Client: The target is an N-acetyltransferase from Cytophagia, possibly just one domain of it, with this sequence: MNIIVARTSEHYLEAVELFKEYATSLGIDLQFQKFDNELQILPTMYGPPVGELWLLEEDDSFVGCAALRKLDESICELKRMYIRPTYRGKRWGRELMDVALQTAQSLGYHTMRLDSLQRLEAAVKLYTSYGFQPISPYNFNPEADVVYFEKNLHS

The starting design is a 68-residue minibinder: SLLDKLPSAEEFLNEYFGGDPIYKPVLFEGFEKLEKRVKSGEIKTSEELFEEERKIYNEALKKYREQQ

Where do they meet?

Consultant: Mostly on target loops. One stretch runs from Ser136 to Ala144, beside Val146 in a strand, and another includes Gln31, Phe32 and Lys34. The binder faces them with helices 1 and 3, and its Phe12, Tyr16, Phe50, Glu53 and Tyr57 all lie against the target's Phe140. Every structure and every effect on binding discussed here is computed, not measured.

Client: The first candidate is Asn58Phe, in the binder's helix 3, where the asparagine has no lasting contact with the target. How does it fare?

Consultant: It is disfavored by the calculation, and the binder can no longer be placed reliably. With no contact to lose here, the cause is unclear. The starting sequence remains the working design.

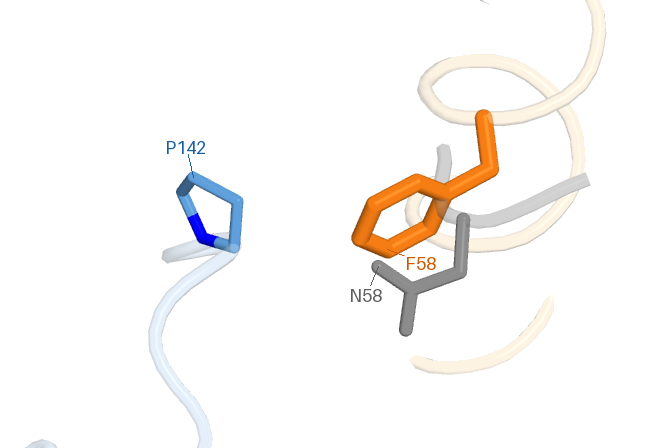
Asn58Phe near the target's Pro142, with the old side chain gray, the new one orange and target residues blue, as in all the close-ups. Here and below, any dashes link polar atoms that lie close in one sampled model; a bond that most other predictions lack is treated as absent in the text.

Client: Leu61, further along that helix, rests against the target's Leu30. What about Leu61Asp?

Consultant: Predicted affinity decreases sharply, so the leucine stays. No dependable binding arrangement emerges. A charged group is probably a poor partner for the hydrocarbon side chain of Leu30.

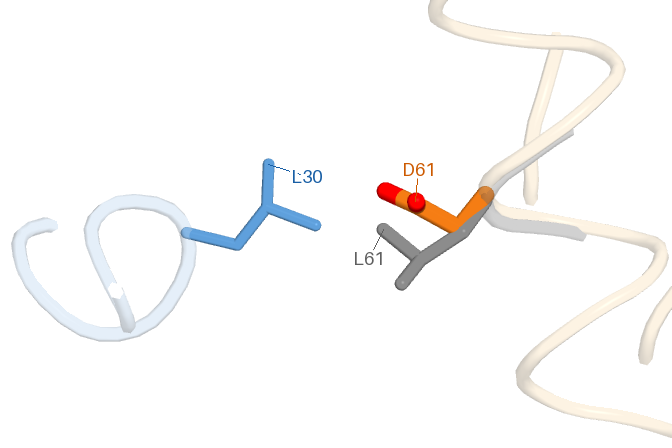
Leu61Asp overlaid on the earlier design's pose, with the target's Leu30.

Client: Glu47, also in helix 3, lies against the target's Pro137. What does Glu47Ala do?

Consultant: Predicted affinity is essentially unchanged, and the edit is not kept. Alanine still touches Pro137, suggesting that this contact needs neither the charge nor the length of glutamate.

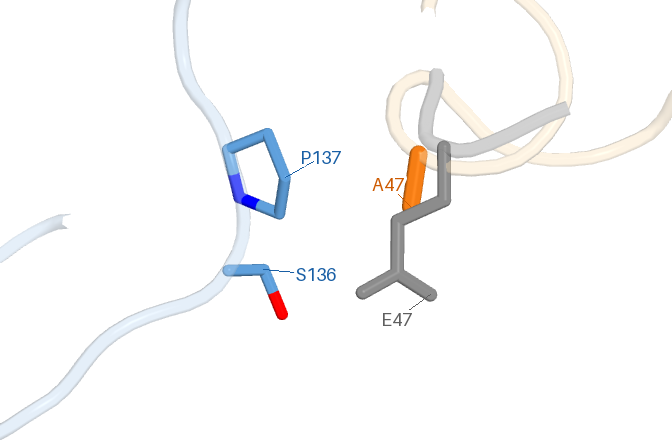
Glu47Ala beside the target's Ser136 and Pro137.

Client: Arg54 in helix 3 hydrogen-bonds to the backbone of the target's Asn141 and lies along Pro142 and Ala144. How about Arg54Met?

Consultant: That is a much poorer predicted binder, and its position on the target is uncertain. Methionine is long and flexible but lacks arginine's hydrogen-bond donors, which may be what this loop needs. Arginine stays.

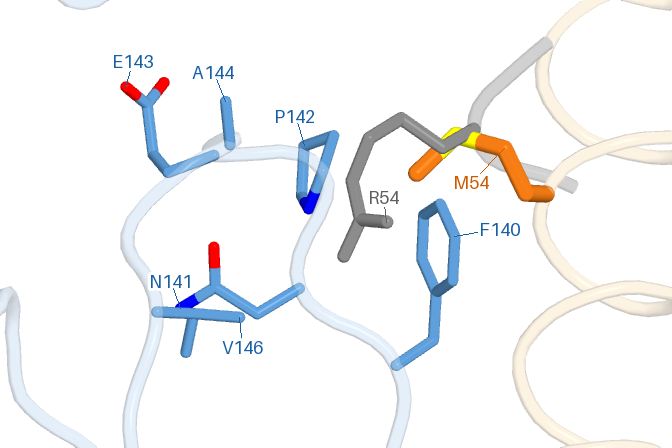
Arg54Met with the target's Phe140 to Ala144 and Val146.

Client: Arg54Tyr puts a ring and a hydroxyl in place of that same link to Asn141. What happens?

Consultant: The calculation strongly disfavors it, and it is dropped. There is no trustworthy placement to inspect, but a hydroxyl on a rigid ring presumably cannot meet the backbone as arginine's flexible tip does.

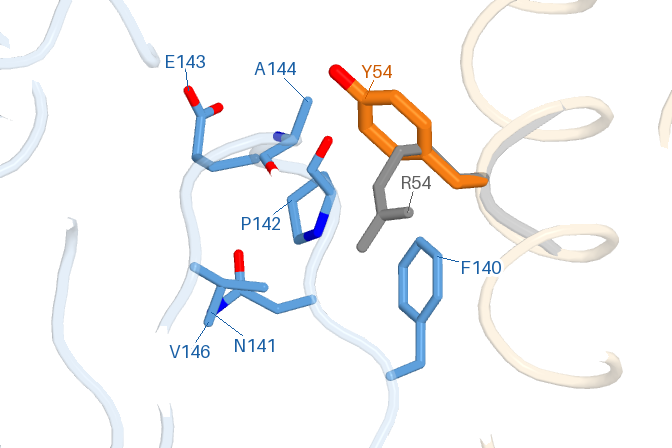
Arg54Tyr superposed on the earlier design's pose, with the target's Phe140 to Ala144 and Val146.

Client: And Arg54Ile, with a branched hydrocarbon where arginine lines Pro142 and Ala144?

Consultant: It is expected to hurt badly, so it is set aside. The complex is again ill-defined. Isoleucine likely lacks both the reach and the polar end to engage the loop.

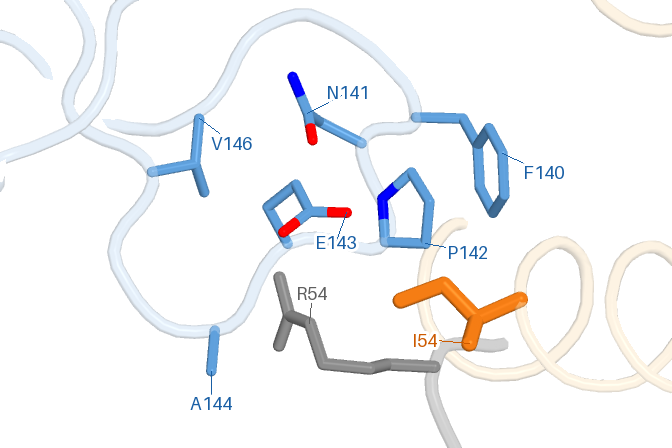
Arg54Ile facing the target's Phe140 to Ala144 and Val146.

Client: In the binder's helix 1, Glu15 leans on the target's Lys34 and forms a salt bridge with it, while sitting near the like-charged Glu38. What does Glu15Gln give?

Consultant: A poorer predicted binder, so glutamate stays. The binder's placement becomes doubtful. Removing the charge should ease repulsion from Glu38, but losing the salt bridge apparently costs more.

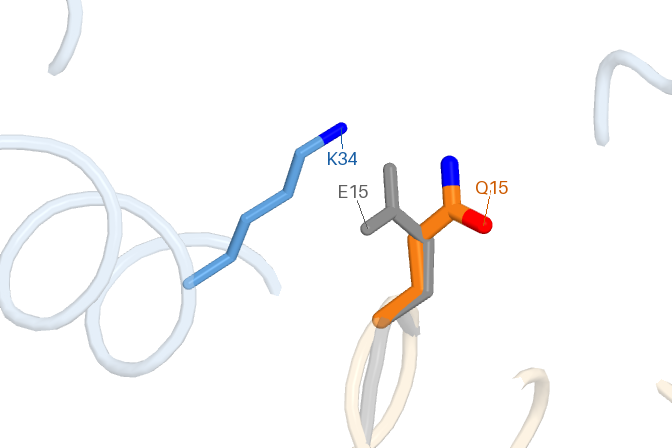
Glu15Gln overlaid on the earlier design's pose, with the target's Lys34.

Client: Arg54Trp replaces the arginine that bonds to Asn141 with the largest aromatic side chain. What is the result?

Consultant: Predicted affinity decreases steeply, and the edit is discarded. No clear bound arrangement is found. Tryptophan has a hydrogen-bond donor, but it is fixed in a bulky, neutral ring that probably cannot mimic arginine.

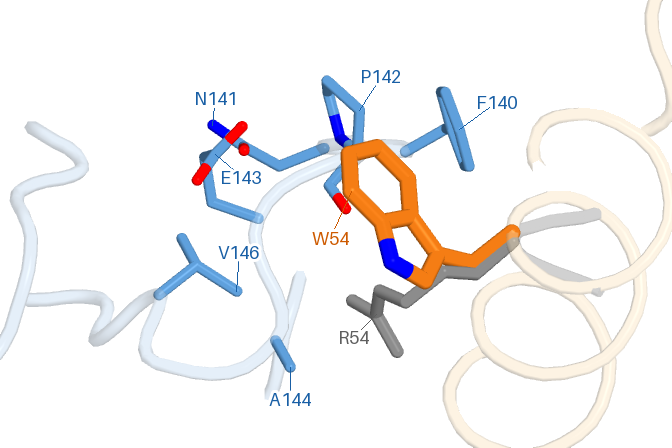
Arg54Trp placed on the earlier design's pose, with the target's Phe140 to Ala144 and Val146.

Client: Leu61Arg puts a positive charge where leucine meets the target's Leu30. How does that compare?

Consultant: It is heavily disfavored by the calculation, with no settled placement, and leucine is retained. Since both charges fare badly, the likely loss is the nonpolar contact with Leu30.

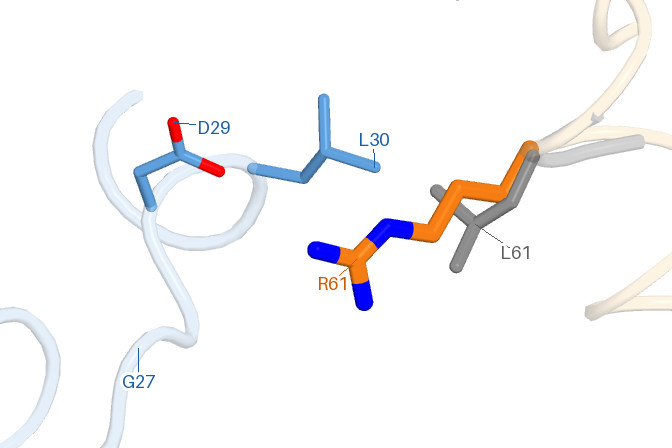
Leu61Arg superposed on the earlier design's pose, with the target's Gly27, Asp29 and Leu30.

Client: Lys5 sits in a loop near the binder's N-terminus and makes no consistent target contact. What about Lys5Leu?

Consultant: Predicted affinity increases greatly, and this becomes the working design. Leu5 only grazes the target's Tyr138, but the binder shifts. Its Ser46 gains a hydrogen bond to the backbone of Pro137, Glu47 gains one to Ser136, and Arg54 now lies against Glu143, while Glu15 stops packing against Lys34. Leucine's own contact seems too slight to explain the gain, which more plausibly comes from the reseating along the loop.

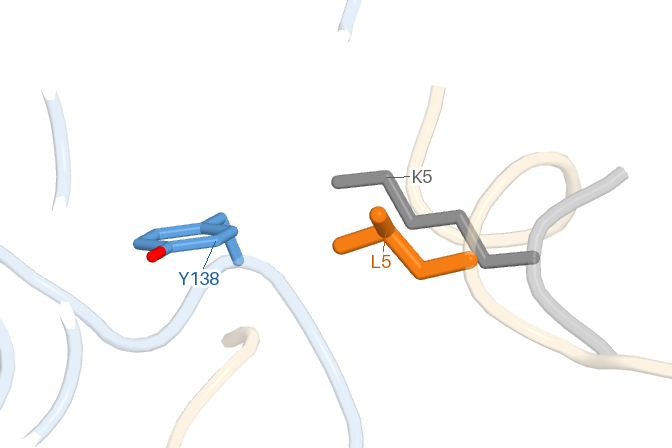
Lys5Leu near the target's Tyr138.

Client: Glu53 in helix 3 is among the residues against the target's Phe140. What does Glu53Leu do?

Consultant: It is a better predicted binder and is carried forward alongside Lys5Leu. Leu53 touches the same ring, and a hydrocarbon probably suits that nonpolar surface better than a carboxylate, which is costly to shield from water.

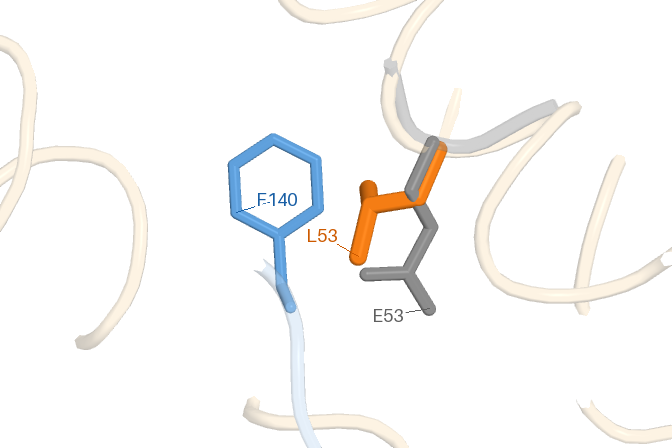
Glu53Leu against the target's Phe140.

Client: Then Leu53Met, exchanging that leucine on Phe140 for an unbranched side chain?

Consultant: That is expected to hurt, so the working design keeps leucine. Methionine still reaches Phe140, and the contacts alone do not explain the difference. Leucine's more compact, less flexible shape may fit better.

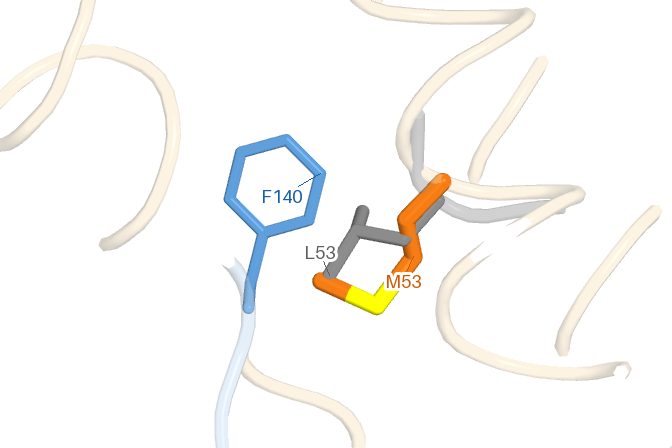
Leu53Met against the target's Phe140.

Client: Asn14 in helix 1 just brushes the target's Lys34. How does Asn14Val fare?

Consultant: Predicted affinity holds about level, and the edit is not adopted. Valine is equally peripheral to Lys34. The binder's Tyr16 picks up a hydrogen bond to the backbone of Phe140, without evident net benefit.

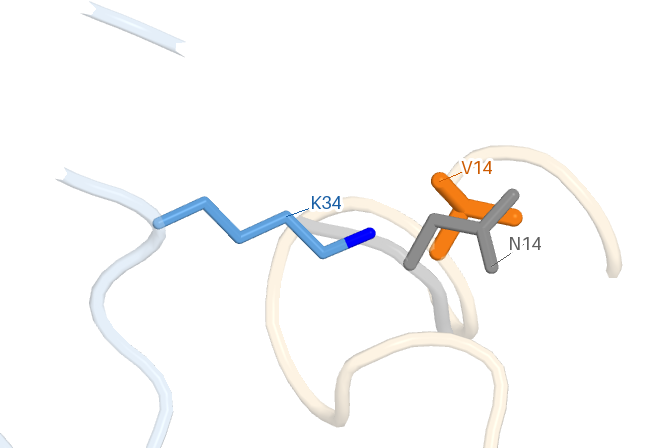
Asn14Val near the target's Lys34.

Client: Gly19, in the binder loop after helix 1, also skims Lys34. And Gly19Ala?

Consultant: The calculation is largely indifferent, so glycine stays. Alanine makes no persistent target contact, while Glu15 settles back against Lys34. These small changes at the edge seem to matter little.

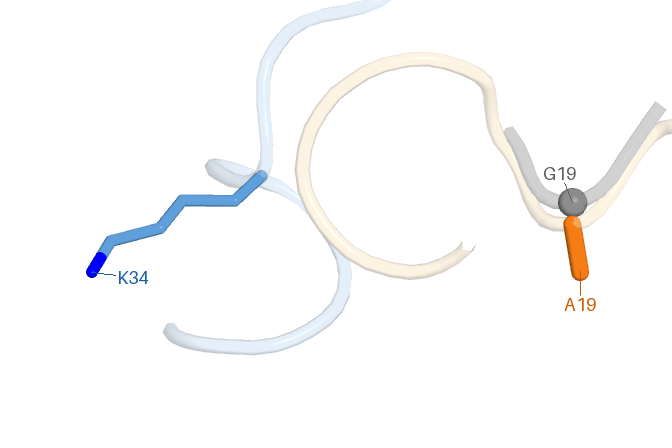
Gly19Ala near the target's Lys34.

Client: In the working design, Arg54 hydrogen-bonds to the backbones of Asn141 and Pro142 and lies along Pro142, Glu143 and Ala144. What happens with Arg54Val?

Consultant: It is a far poorer predicted binder and is not kept. Val54 touches Phe140 instead, and the binder's Phe17 loses contact with the target's Phe32. A short nonpolar side chain apparently cannot make up for arginine's hold on the loop.

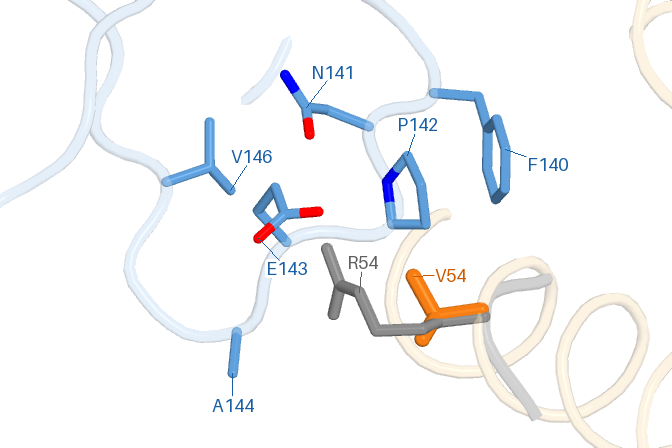
Arg54Val with the target's Phe140 to Ala144 and Val146.

Client: What about Arg54Asn, offering an amide where arginine makes those backbone bonds?

Consultant: Predicted affinity decreases drastically, and arginine remains. Asn54 also rests on Phe140, with no bonds to the loop backbone. Taken together, the replacements suggest that this position needs length, flexibility and a charged hydrogen-bonding tip in combination.

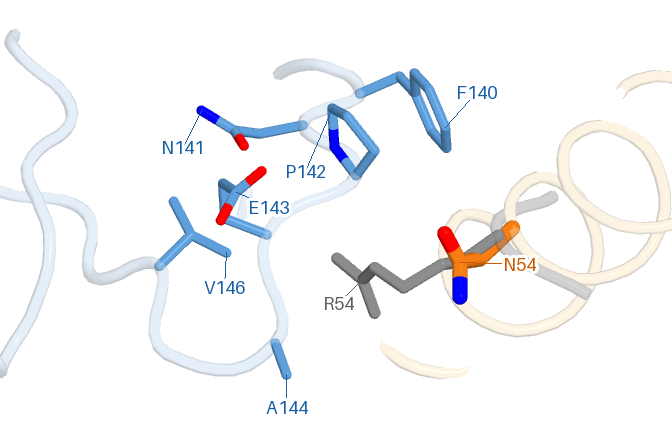
Arg54Asn with the target's Phe140 to Ala144 and Val146.

Client: Glu47 now hydrogen-bonds to the target's Ser136 and rests on both Ser136 and Pro137. What does Glu47Phe do?

Consultant: It is expected neither to help nor to hurt appreciably, so glutamate is retained. Phenylalanine keeps the Pro137 contact and loses those with Ser136. Together with the alanine result, that suggests a tolerant position.

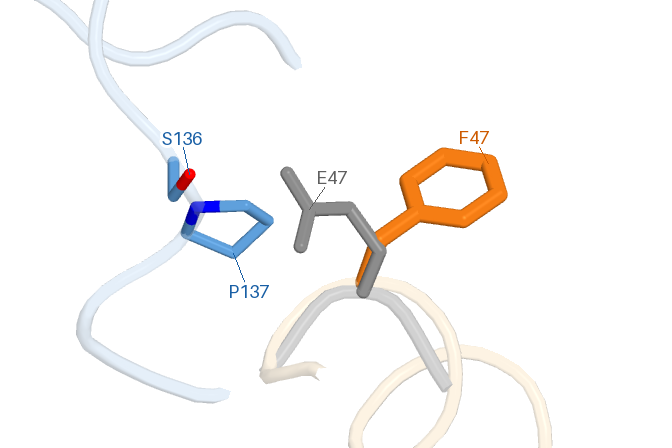
Glu47Phe beside the target's Ser136 and Pro137.

Client: Which design comes out best overall?

Consultant: The one carrying Lys5Leu and Glu53Leu, a far better predicted binder than the start, with a confidently modelled interface. Its sequence is: SLLDLLPSAEEFLNEYFGGDPIYKPVLFEGFEKLEKRVKSGEIKTSEELFEELRKIYNEALKKYREQQ

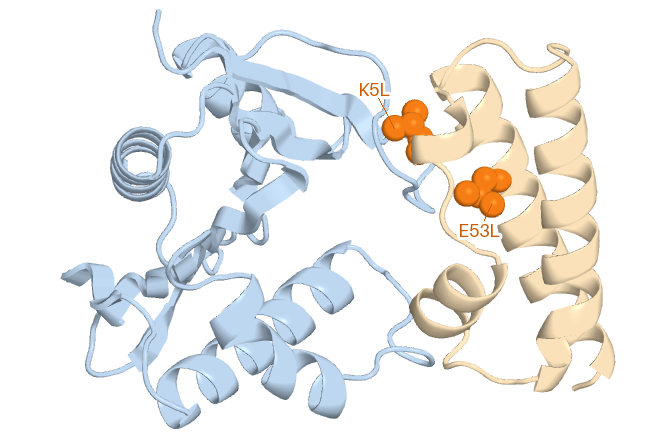
The whole final complex, with the target pale blue, the binder pale orange and the side chains that differ from the start as orange spheres.

Client: So what does this target want from a binder?

Consultant: The predictions favor a nonpolar, largely aromatic cradle for the target's Phe140, made from the binder's Phe12, Tyr16, Phe50, Leu53 and Tyr57, with leucine preferred to glutamate or methionine at 53. They strongly favor arginine at 54, bonding to the backbones of Asn141 and Pro142, and leucine over lysine at 5, probably for how it seats the binder.

In the final model, the binder's Ser46 also bonds to the backbone of Pro137, Phe17 and Tyr23 cover the target's Phe32, and Tyr64 bonds to Gln31. Like the aromatic residues of the cradle, these are not probed by any edit. Positions 14, 19 and 47 tolerate the replacements tried.

The calculation argues against aliphatic, aromatic or short polar substitutes for Arg54. Judging from the starting design, it also disfavors a charge at 61, phenylalanine at 58, and trading the charge of Glu15 for a neutral amide.